# Substitutions in an antibody Fv against a Micromonosporaceae protein

The target is a bacteriocin-type signal sequence-containing protein from Micromonosporaceae.

Target sequence: MTKMMTRVGDAVLAKVLGREEAGACVPENGQACGCVASNGYCSGGYYFRYYRQGYYNCYGSCVTSTSRSICYTKKVGVC

Starting Fv, with heavy (H:) and light (L:) chains each numbered sequentially: VH: QVQLLQSGAELVRPGSSVKISCKASGYTFTGYDMHWVKQRPGQGLEWIGQIDPGDGETHYNGNFRDKATLTADKSSSTAYMHLSSLTSEDSAVYFCARETGQEQALDYWGQGTLVTVSA VL: DIQMTQSPASLSVSVGETVTITCRASENIQKYLIWYQQKQGKSPQLLVYAASNLADGVPSRFSGSGSGTQYSLKINSLQSEDFGSYYCQHNFGYPATFGAGTKLEIK

Predicted complex (target, then binder):
Amino acid sequence: MTKMMTRVGDAVLAKVLGREEAGACVPENGQACGCVASNGYCSGGYYFRYYRQGYYNCYGSCVTSTSRSICYTKKVGVC
Amino acid sequence: QVQLLQSGAELVRPGSSVKISCKASGYTFTGYDMHWVKQRPGQGLEWIGQIDPGDGETHYNGNFRDKATLTADKSSSTAYMHLSSLTSEDSAVYFCARETGQEQALDYWGQGTLVTVSA
Amino acid sequence: DIQMTQSPASLSVSVGETVTITCRASENIQKYLIWYQQKQGKSPQLLVYAASNLADGVPSRFSGSGSGTQYSLKINSLQSEDFGSYYCQHNFGYPATFGAGTKLEIK
């Protein structure tokens, strides 16, 4: 039933107002998702970014934290 | 189970624009990046760019930065690519493809959208 | 940009032969190397990820190897369904470039 939060305007209103049923999250909450950009480091003049294991939050966004395991590192820029 | 369904073929004039859609099903759309790939007739694969549909972050191949614009609509689980200022060099099949979470490979591909630019 | 040099551009071989396709990156890509198969008129399909891991459903006659800048795809005992085009790709940095491809044709 949490899928109805993504239909019409219900998901938008729920996010804007911060209103959901107590204990009601999207069904994906806590499920693994892809790897998400996290902190990084400079080496040799290039910026390398850690991508860490993501998990869906209560709103269905794939999120991570700096304490999560690293999936991979990607060369993403210069320092 | 995972499926990427692209919009139909386009026949368009030089100087116009086109918007190709890629509808995702069988997985949670916001959890995985979507890539776009160009293939001209009889030619190889060319990476256009990618989008994180969760926050809209994009990365482009420099050759396409002024050509392609990637967007995503979370509510319809659909990724879009807008191609502008079309020339005959833009005549190609365009694919969307989903990136895996762990290994950065493109594990599921759309069926492709043929764009033909003709005077 | 990281360039991917794939060779050979084409091969004409018989069923039962063993082929090797190579891919060289212009810099160390840390095994973030992917192989795809594309049959005529179809979308590409994932064969190998992380240089050496077979995707689900890929026959064991396929194998990937390599590290650093040098990578290979090997097809042992070629079957009639293996003819088509093969592409390498890196996904270590932006842009995530492809090799130019190898067309594998029946002799």

All structures and effects here come from computed predictions, not measurements.

## Trial 1: L:F92W

L:F92W enlarges an aromatic residue in CDR-L3, whose contacts are unknown because the starting Fv has no reliable pose. With this substitution, the predicted complex is tighter, and the variant becomes the template. L:W92 packs against target F48, T73, K74 and K75, with a backbone-to-backbone hydrogen bond to K75. The broader ring probably anchors the loop across these strands.

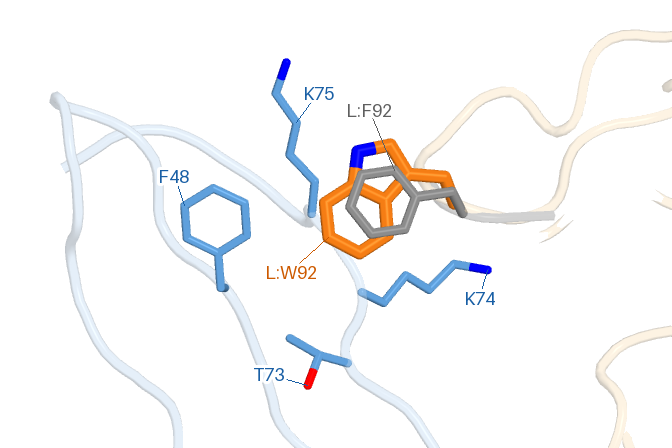
L:F92W, with the old side chain gray, the new one orange, and target F48, T73, K74 and K75 blue. These views use one predicted model apiece and draw its polar contacts as dashes; the text goes by what most predictions agree on, which may be fewer bonds.

## Trial 2: H:T28A, H:T100S, H:Q102A

H:T28 in CDR-H1 packs against and hydrogen-bonds to target E28 and Y56. In CDR-H3, H:T100 has no stable contact, while H:Q102 touches target C35 and hydrogen-bonds to Q53. The variant brings no predicted gain or loss, so the template stays. H:A28 retains only the Y56 packing, H:S100 stays free, and H:A102 grazes target C35, C71 and Y72. H:T30, H:Y32 and H:Q104 also lose contacts, so the tie may hide opposing effects.

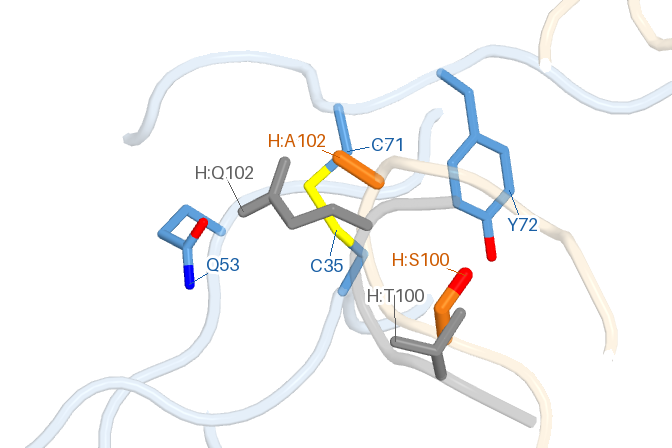
H:Q102A and H:T100S with target C35, Q53, C71 and Y72.

## Trial 3: H:E57L

H:E57L replaces a CDR-H2 glutamate that brushes target R49. With leucine in place, the modelled Fv plausibly binds worse, and the template stands. H:L57 finds no lasting partner, suggesting that negative charge near the arginine is useful.

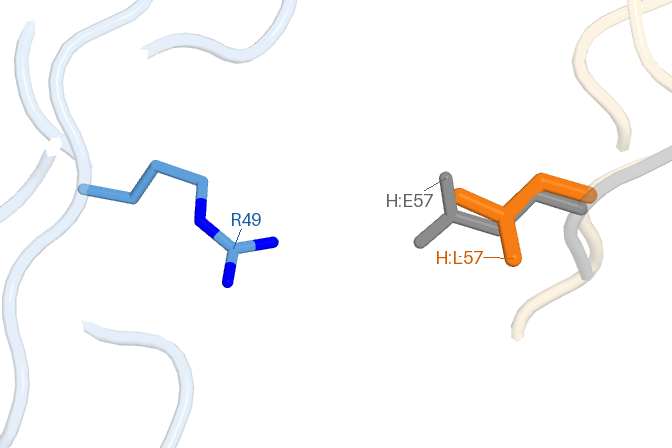
H:E57L with target R49.

## Trial 4: H:G101Y, H:Q104Y

In CDR-H3, H:G101 skims target G34, C35 and Y72, while H:Q104 rests on target Y72 and hydrogen-bonds to K74. When both tyrosines are introduced, the predicted complex is far weaker, and neither is kept. The Fv has no dependable placement. Crowding is likely, though either ring could be responsible.

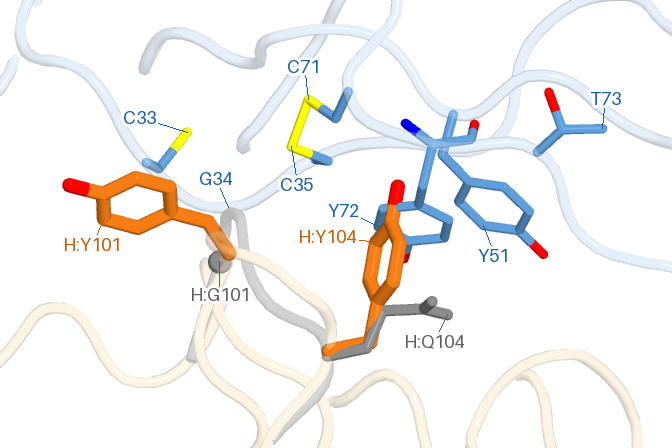
H:G101Y and H:Q104Y laid onto the template's pose, with target G34, C35 and Y72.

## Trial 5: H:T100S, H:Q102A

This pair again shortens H:T100, which lacks a target partner, and H:Q102, which meets target C35 and Q53. The variant is a keeper, predicted to bind better, and becomes the template. H:A102 settles against target C71, H:S100 stays free, and H:Q104 loses its bond to target K74. A trimmer loop may fit better here. Trial 2 differs only by H:T28A, which apparently cancels the gain.

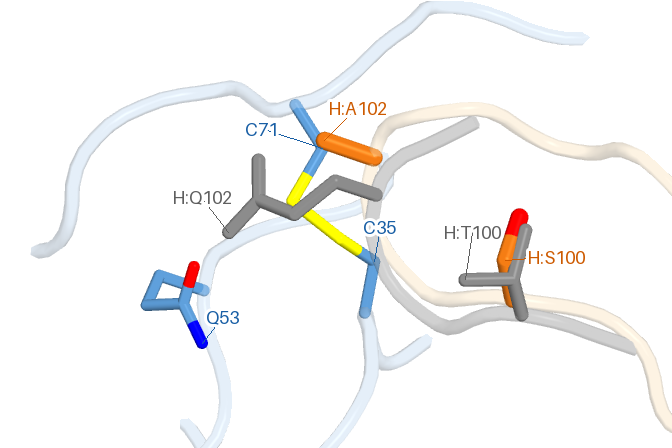
H:Q102A and H:T100S with target C35, Q53 and C71.

## Trial 6: H:E99K, H:G101I, L:G93P

H:E99 hydrogen-bonds to target Y72, H:G101 skims target G34, C35 and Y72, and L:G93 brushes target K74 and K75. With these substitutions, the Fv is expected to bind far worse, and they are dropped. No reliable pose remains. The charge reversal could break the Y72 bond, and replacing either glycine could distort its loop.

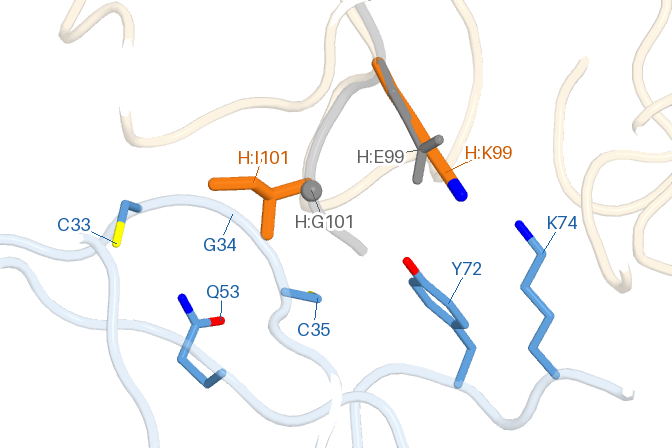
H:G101I and H:E99K laid onto the template's pose, with target G34, C35, Y72 and K74.

## Trial 7: H:Y32V

H:Y32V removes a CDR-H1 ring lying against target C33 and G34. When valine is introduced, predicted binding is about the same, and the template is unchanged. H:V32 has no steady contact and the pose shifts. H:T28 loses contacts with target E28 and Y56, while H:Q104 and the L:N91 backbone gain hydrogen bonds to target K74, which may compensate.

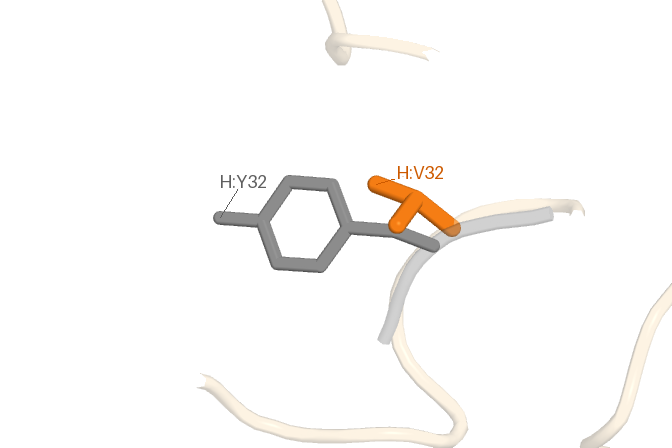
H:Y32V with the template laid onto the new pose, and no target residue near enough to draw.

## Trial 8: L:N91Y

L:N91Y replaces a CDR-L3 asparagine that hydrogen-bonds to target K74. The variant is dropped, with far worse predicted binding. It cannot be placed with confidence, probably because the ring is too large for the space beside the lysine.

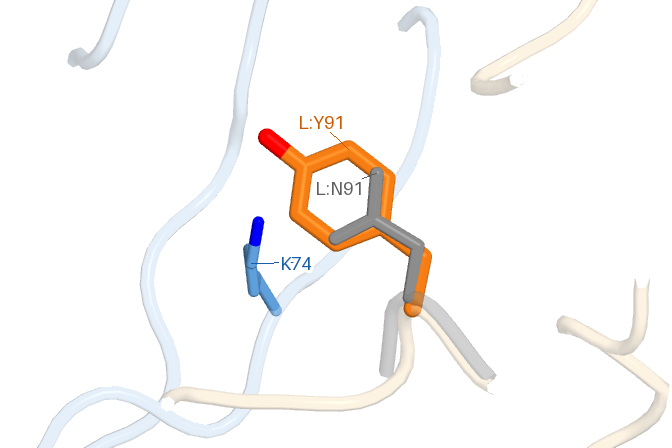
L:N91Y laid onto the template's pose, with target K74.

## Trial 9: L:Y94F

L:Y94F removes the hydroxyl from a CDR-L3 ring resting on target K74 and V76. With phenylalanine in place, the modelled Fv plausibly binds better and becomes the template. The contacts are unchanged and do not explain the gain. A fully nonpolar ring may better suit the valine and the lysine's hydrocarbon stem.

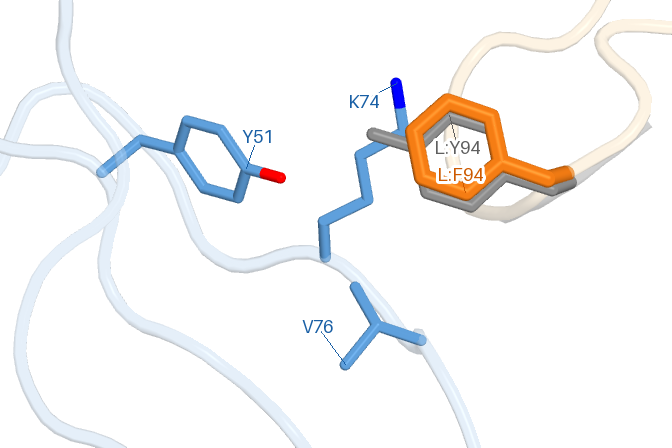
L:Y94F with target Y51, K74 and V76.

## Trial 10: H:L106F, L:N91D, L:F94Y

H:L106 in CDR-H3 has no stable contact, L:N91 hydrogen-bonds to target K74, and L:F94 lies against target K74 and V76. When these substitutions are introduced, the predicted complex is weaker, so the template stays. L:D91 forms a salt bridge with K74, H:F106 remains unengaged, and L:Y94 keeps the same partners. Undoing trial 9 probably contributes, leaving the salt bridge's own value unknown.

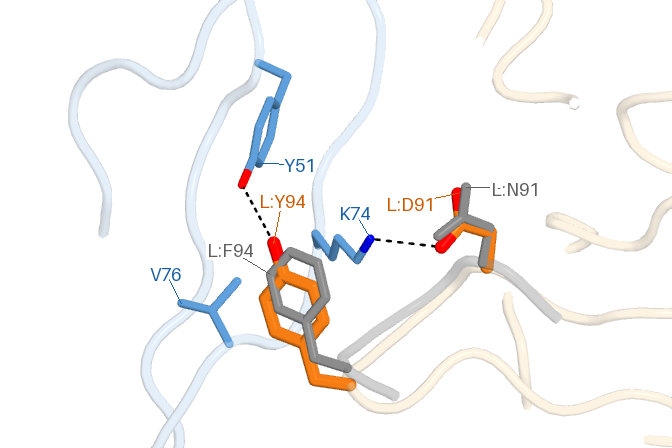
L:F94Y and L:N91D with target Y51, K74 and V76.

## Trial 11: H:Y32N

H:Y32N puts a small amide where the ring covers target C33 and G34. The variant is discarded, as it is predicted to bind far worse. H:N32 makes no lasting contact, and hydrogen bonds from the H:T28 backbone to target Y56 and from H:E99 to target Y72 disappear. Since valine is tolerated, hydrophobic character may matter more than the ring itself.

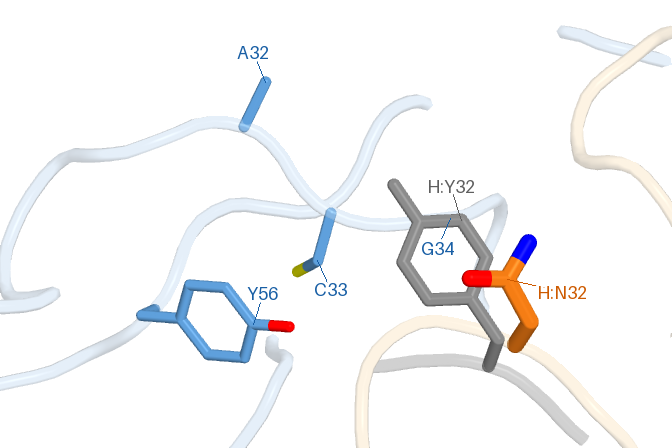
H:Y32N with target A32, C33, G34 and Y56.

## Trial 12: H:T28Y, H:D55Y, L:Y32P

H:T28 engages target E28 and Y56, while H:D55 in CDR-H2 has no steady partner. L:Y32 in CDR-L1 lies against target Y72 and hydrogen-bonds to the T73 backbone. With these substitutions, the modelled Fv plausibly binds better and becomes the template.

H:Y28 keeps the packing and the backbone bond to Y56 but loses the E28 hydrogen bond. H:Y55 hydrogen-bonds to the backbone of target C62, and L:P32 disengages. The heavy-chain rings may outweigh the light-chain loss, but no substitution is isolated.

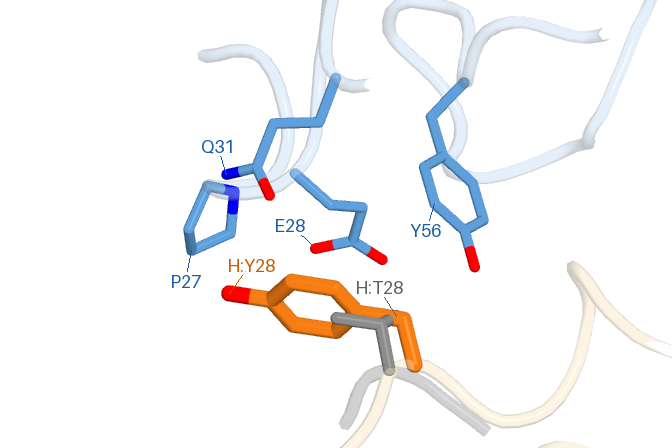
H:T28Y with target P27, E28, Q31 and Y56.

## Trial 13: H:E57G

H:E57G removes a glutamate that now forms a salt bridge with target R49. When glycine is introduced, the predicted complex is weaker, and the template stands. H:G57 has no stable contact, and H:E99 loses its bond to target Y72. Together with trial 3, this suggests that the charge pairing matters.

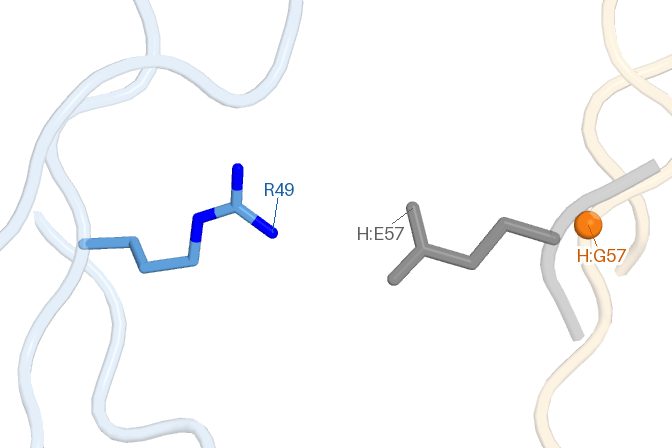
H:E57G with target R49.

## Trial 14: L:W92L, L:G93Y, L:F94L

L:W92 covers target F48 and T73 through K75, L:G93 brushes target K74 and K75, and L:F94 meets target K74 and V76. The variant is dropped, with far worse computed binding. No trustworthy pose emerges. Leucines may not replace the flat aromatic surfaces, and the tyrosine may crowd the loop.

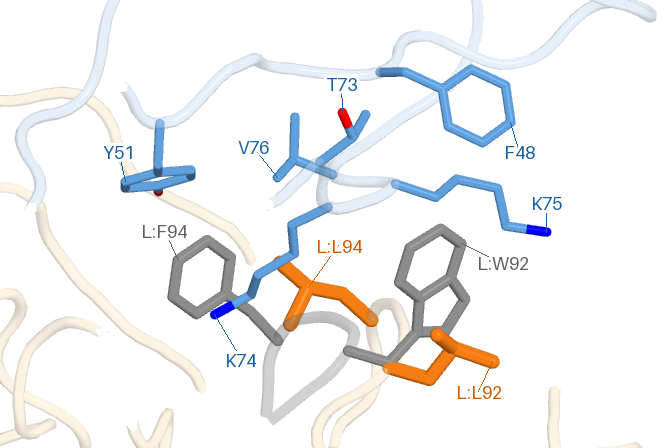
L:F94L and L:W92L with target F48, Y51 and T73 through V76.

## Trial 15: H:A102T, L:N91R

H:A102 sits against target C71, and L:N91 hydrogen-bonds to target K74. With both substitutions in place, the Fv is expected to bind far worse, so neither is kept. Its placement is uncertain. Arginine probably brings bulk and repulsion beside K74, although the branched threonine may also fit poorly.

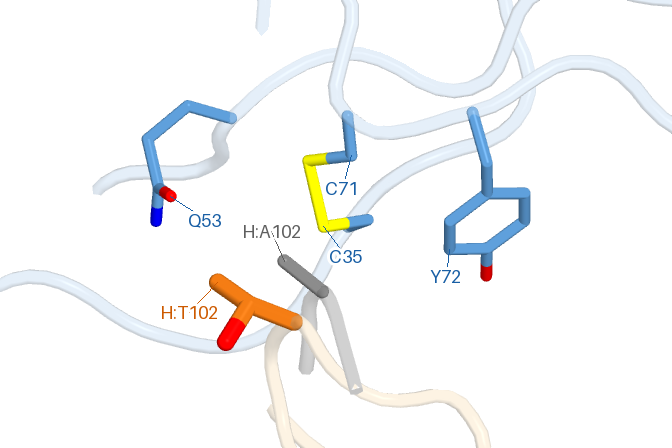
H:A102T laid onto the template's pose, with target C35, Q53, C71 and Y72.

## Trial 16: H:Y32G, H:Y55D, L:G93R

H:Y32 covers target C33 and G34, H:Y55 bonds to the target's C62 backbone, and L:G93 grazes target K74 and K75. When all are replaced, the predicted complex is far weaker, and the template stays. Without a reliable pose, contacts offer no explanation. Lost heavy-chain interactions and an arginine facing lysines are both possible causes.

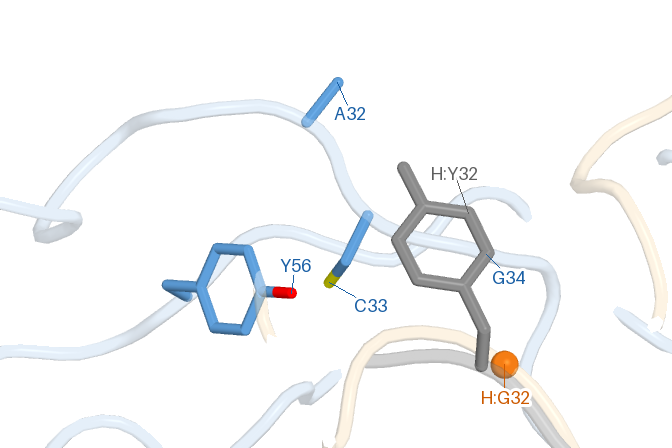
H:Y32G laid onto the template's pose, with target A32, C33, G34 and Y56.

## Trial 17: H:Y28N, L:E27T

H:Y28 rests on target E28 and Y56, and L:E27 in CDR-L1 forms a salt bridge with target K75. The variant is set aside, predicted to bind worse. H:N28 preserves the tyrosine's contacts, but L:T27 loses K75, and the H:G31 backbone loses its bond to Y56. The missing salt bridge and the smaller side chain at H:28 could each contribute.

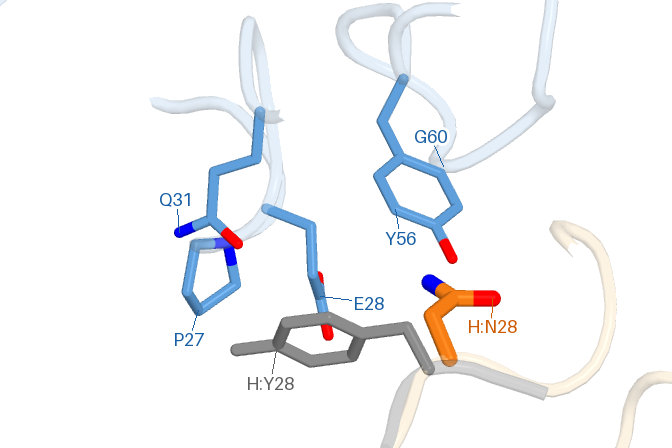
H:Y28N with target P27, E28, Q31, Y56 and G60.

## Trial 18: H:Q104A

H:Q104A shortens the CDR-H3 glutamine lying against target Y72. With alanine in place, the modelled Fv plausibly binds far worse, and the substitution is rejected. No dependable pose survives, suggesting that glutamine's reach supports the Y72 packing or the loop's shape.

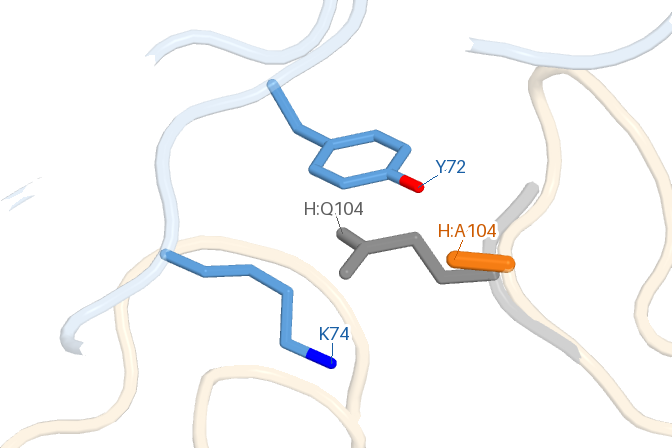
H:Q104A laid onto the template's pose, with target Y72 and K74.

## The final design and what the target wants

The best design is the template from trial 12, carrying H:T28Y, H:D55Y, H:T100S, H:Q102A, L:Y32P, L:F92W and L:Y94F. It has a confidently modelled interface and is predicted to bind far better than the start.

Final sequence: VH: QVQLLQSGAELVRPGSSVKISCKASGYYFTGYDMHWVKQRPGQGLEWIGQIDPGYGETHYNGNFRDKATLTADKSSSTAYMHLSSLTSEDSAVYFCARESGAEQALDYWGQGTLVTVSA VL: DIQMTQSPASLSVSVGETVTITCRASENIQKPLIWYQQKQGKSPQLLVYAASNLADGVPSRFSGSGSGTQYSLKINSLQSEDFGSYYCQHNWGFPATFGAGTKLEIK

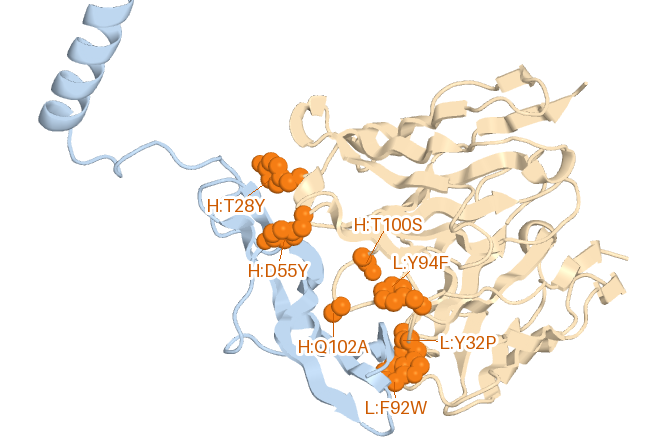
The final complex, with the target pale blue, the binder pale orange, and side chains that differ from the start as orange spheres.

Along the target's T73 to V76 strand, the predictions favor tryptophan at L:92 and phenylalanine at L:94, with compact, polar L:N91 meeting K74 and acidic L:E27 meeting K75. Around target C71 and Y72, they favor small H:G101 and H:A102 between the longer, polar H:E99 and H:Q104.

Elsewhere, they favor an acid at H:57 facing target R49 and hydrophobic character at H:32, while H:T30 and H:G31 hydrogen-bond to the target's backbone. Tyrosines at H:28 and H:55, beside target Y56 and C62, are supported only as part of a combined change.

The predictions argue against bulk at L:91, asparagine at H:32, alanine at H:104 and loss of the H:57 charge. Replacing H:G101 or L:G93 also looks risky, although both were changed only alongside other positions.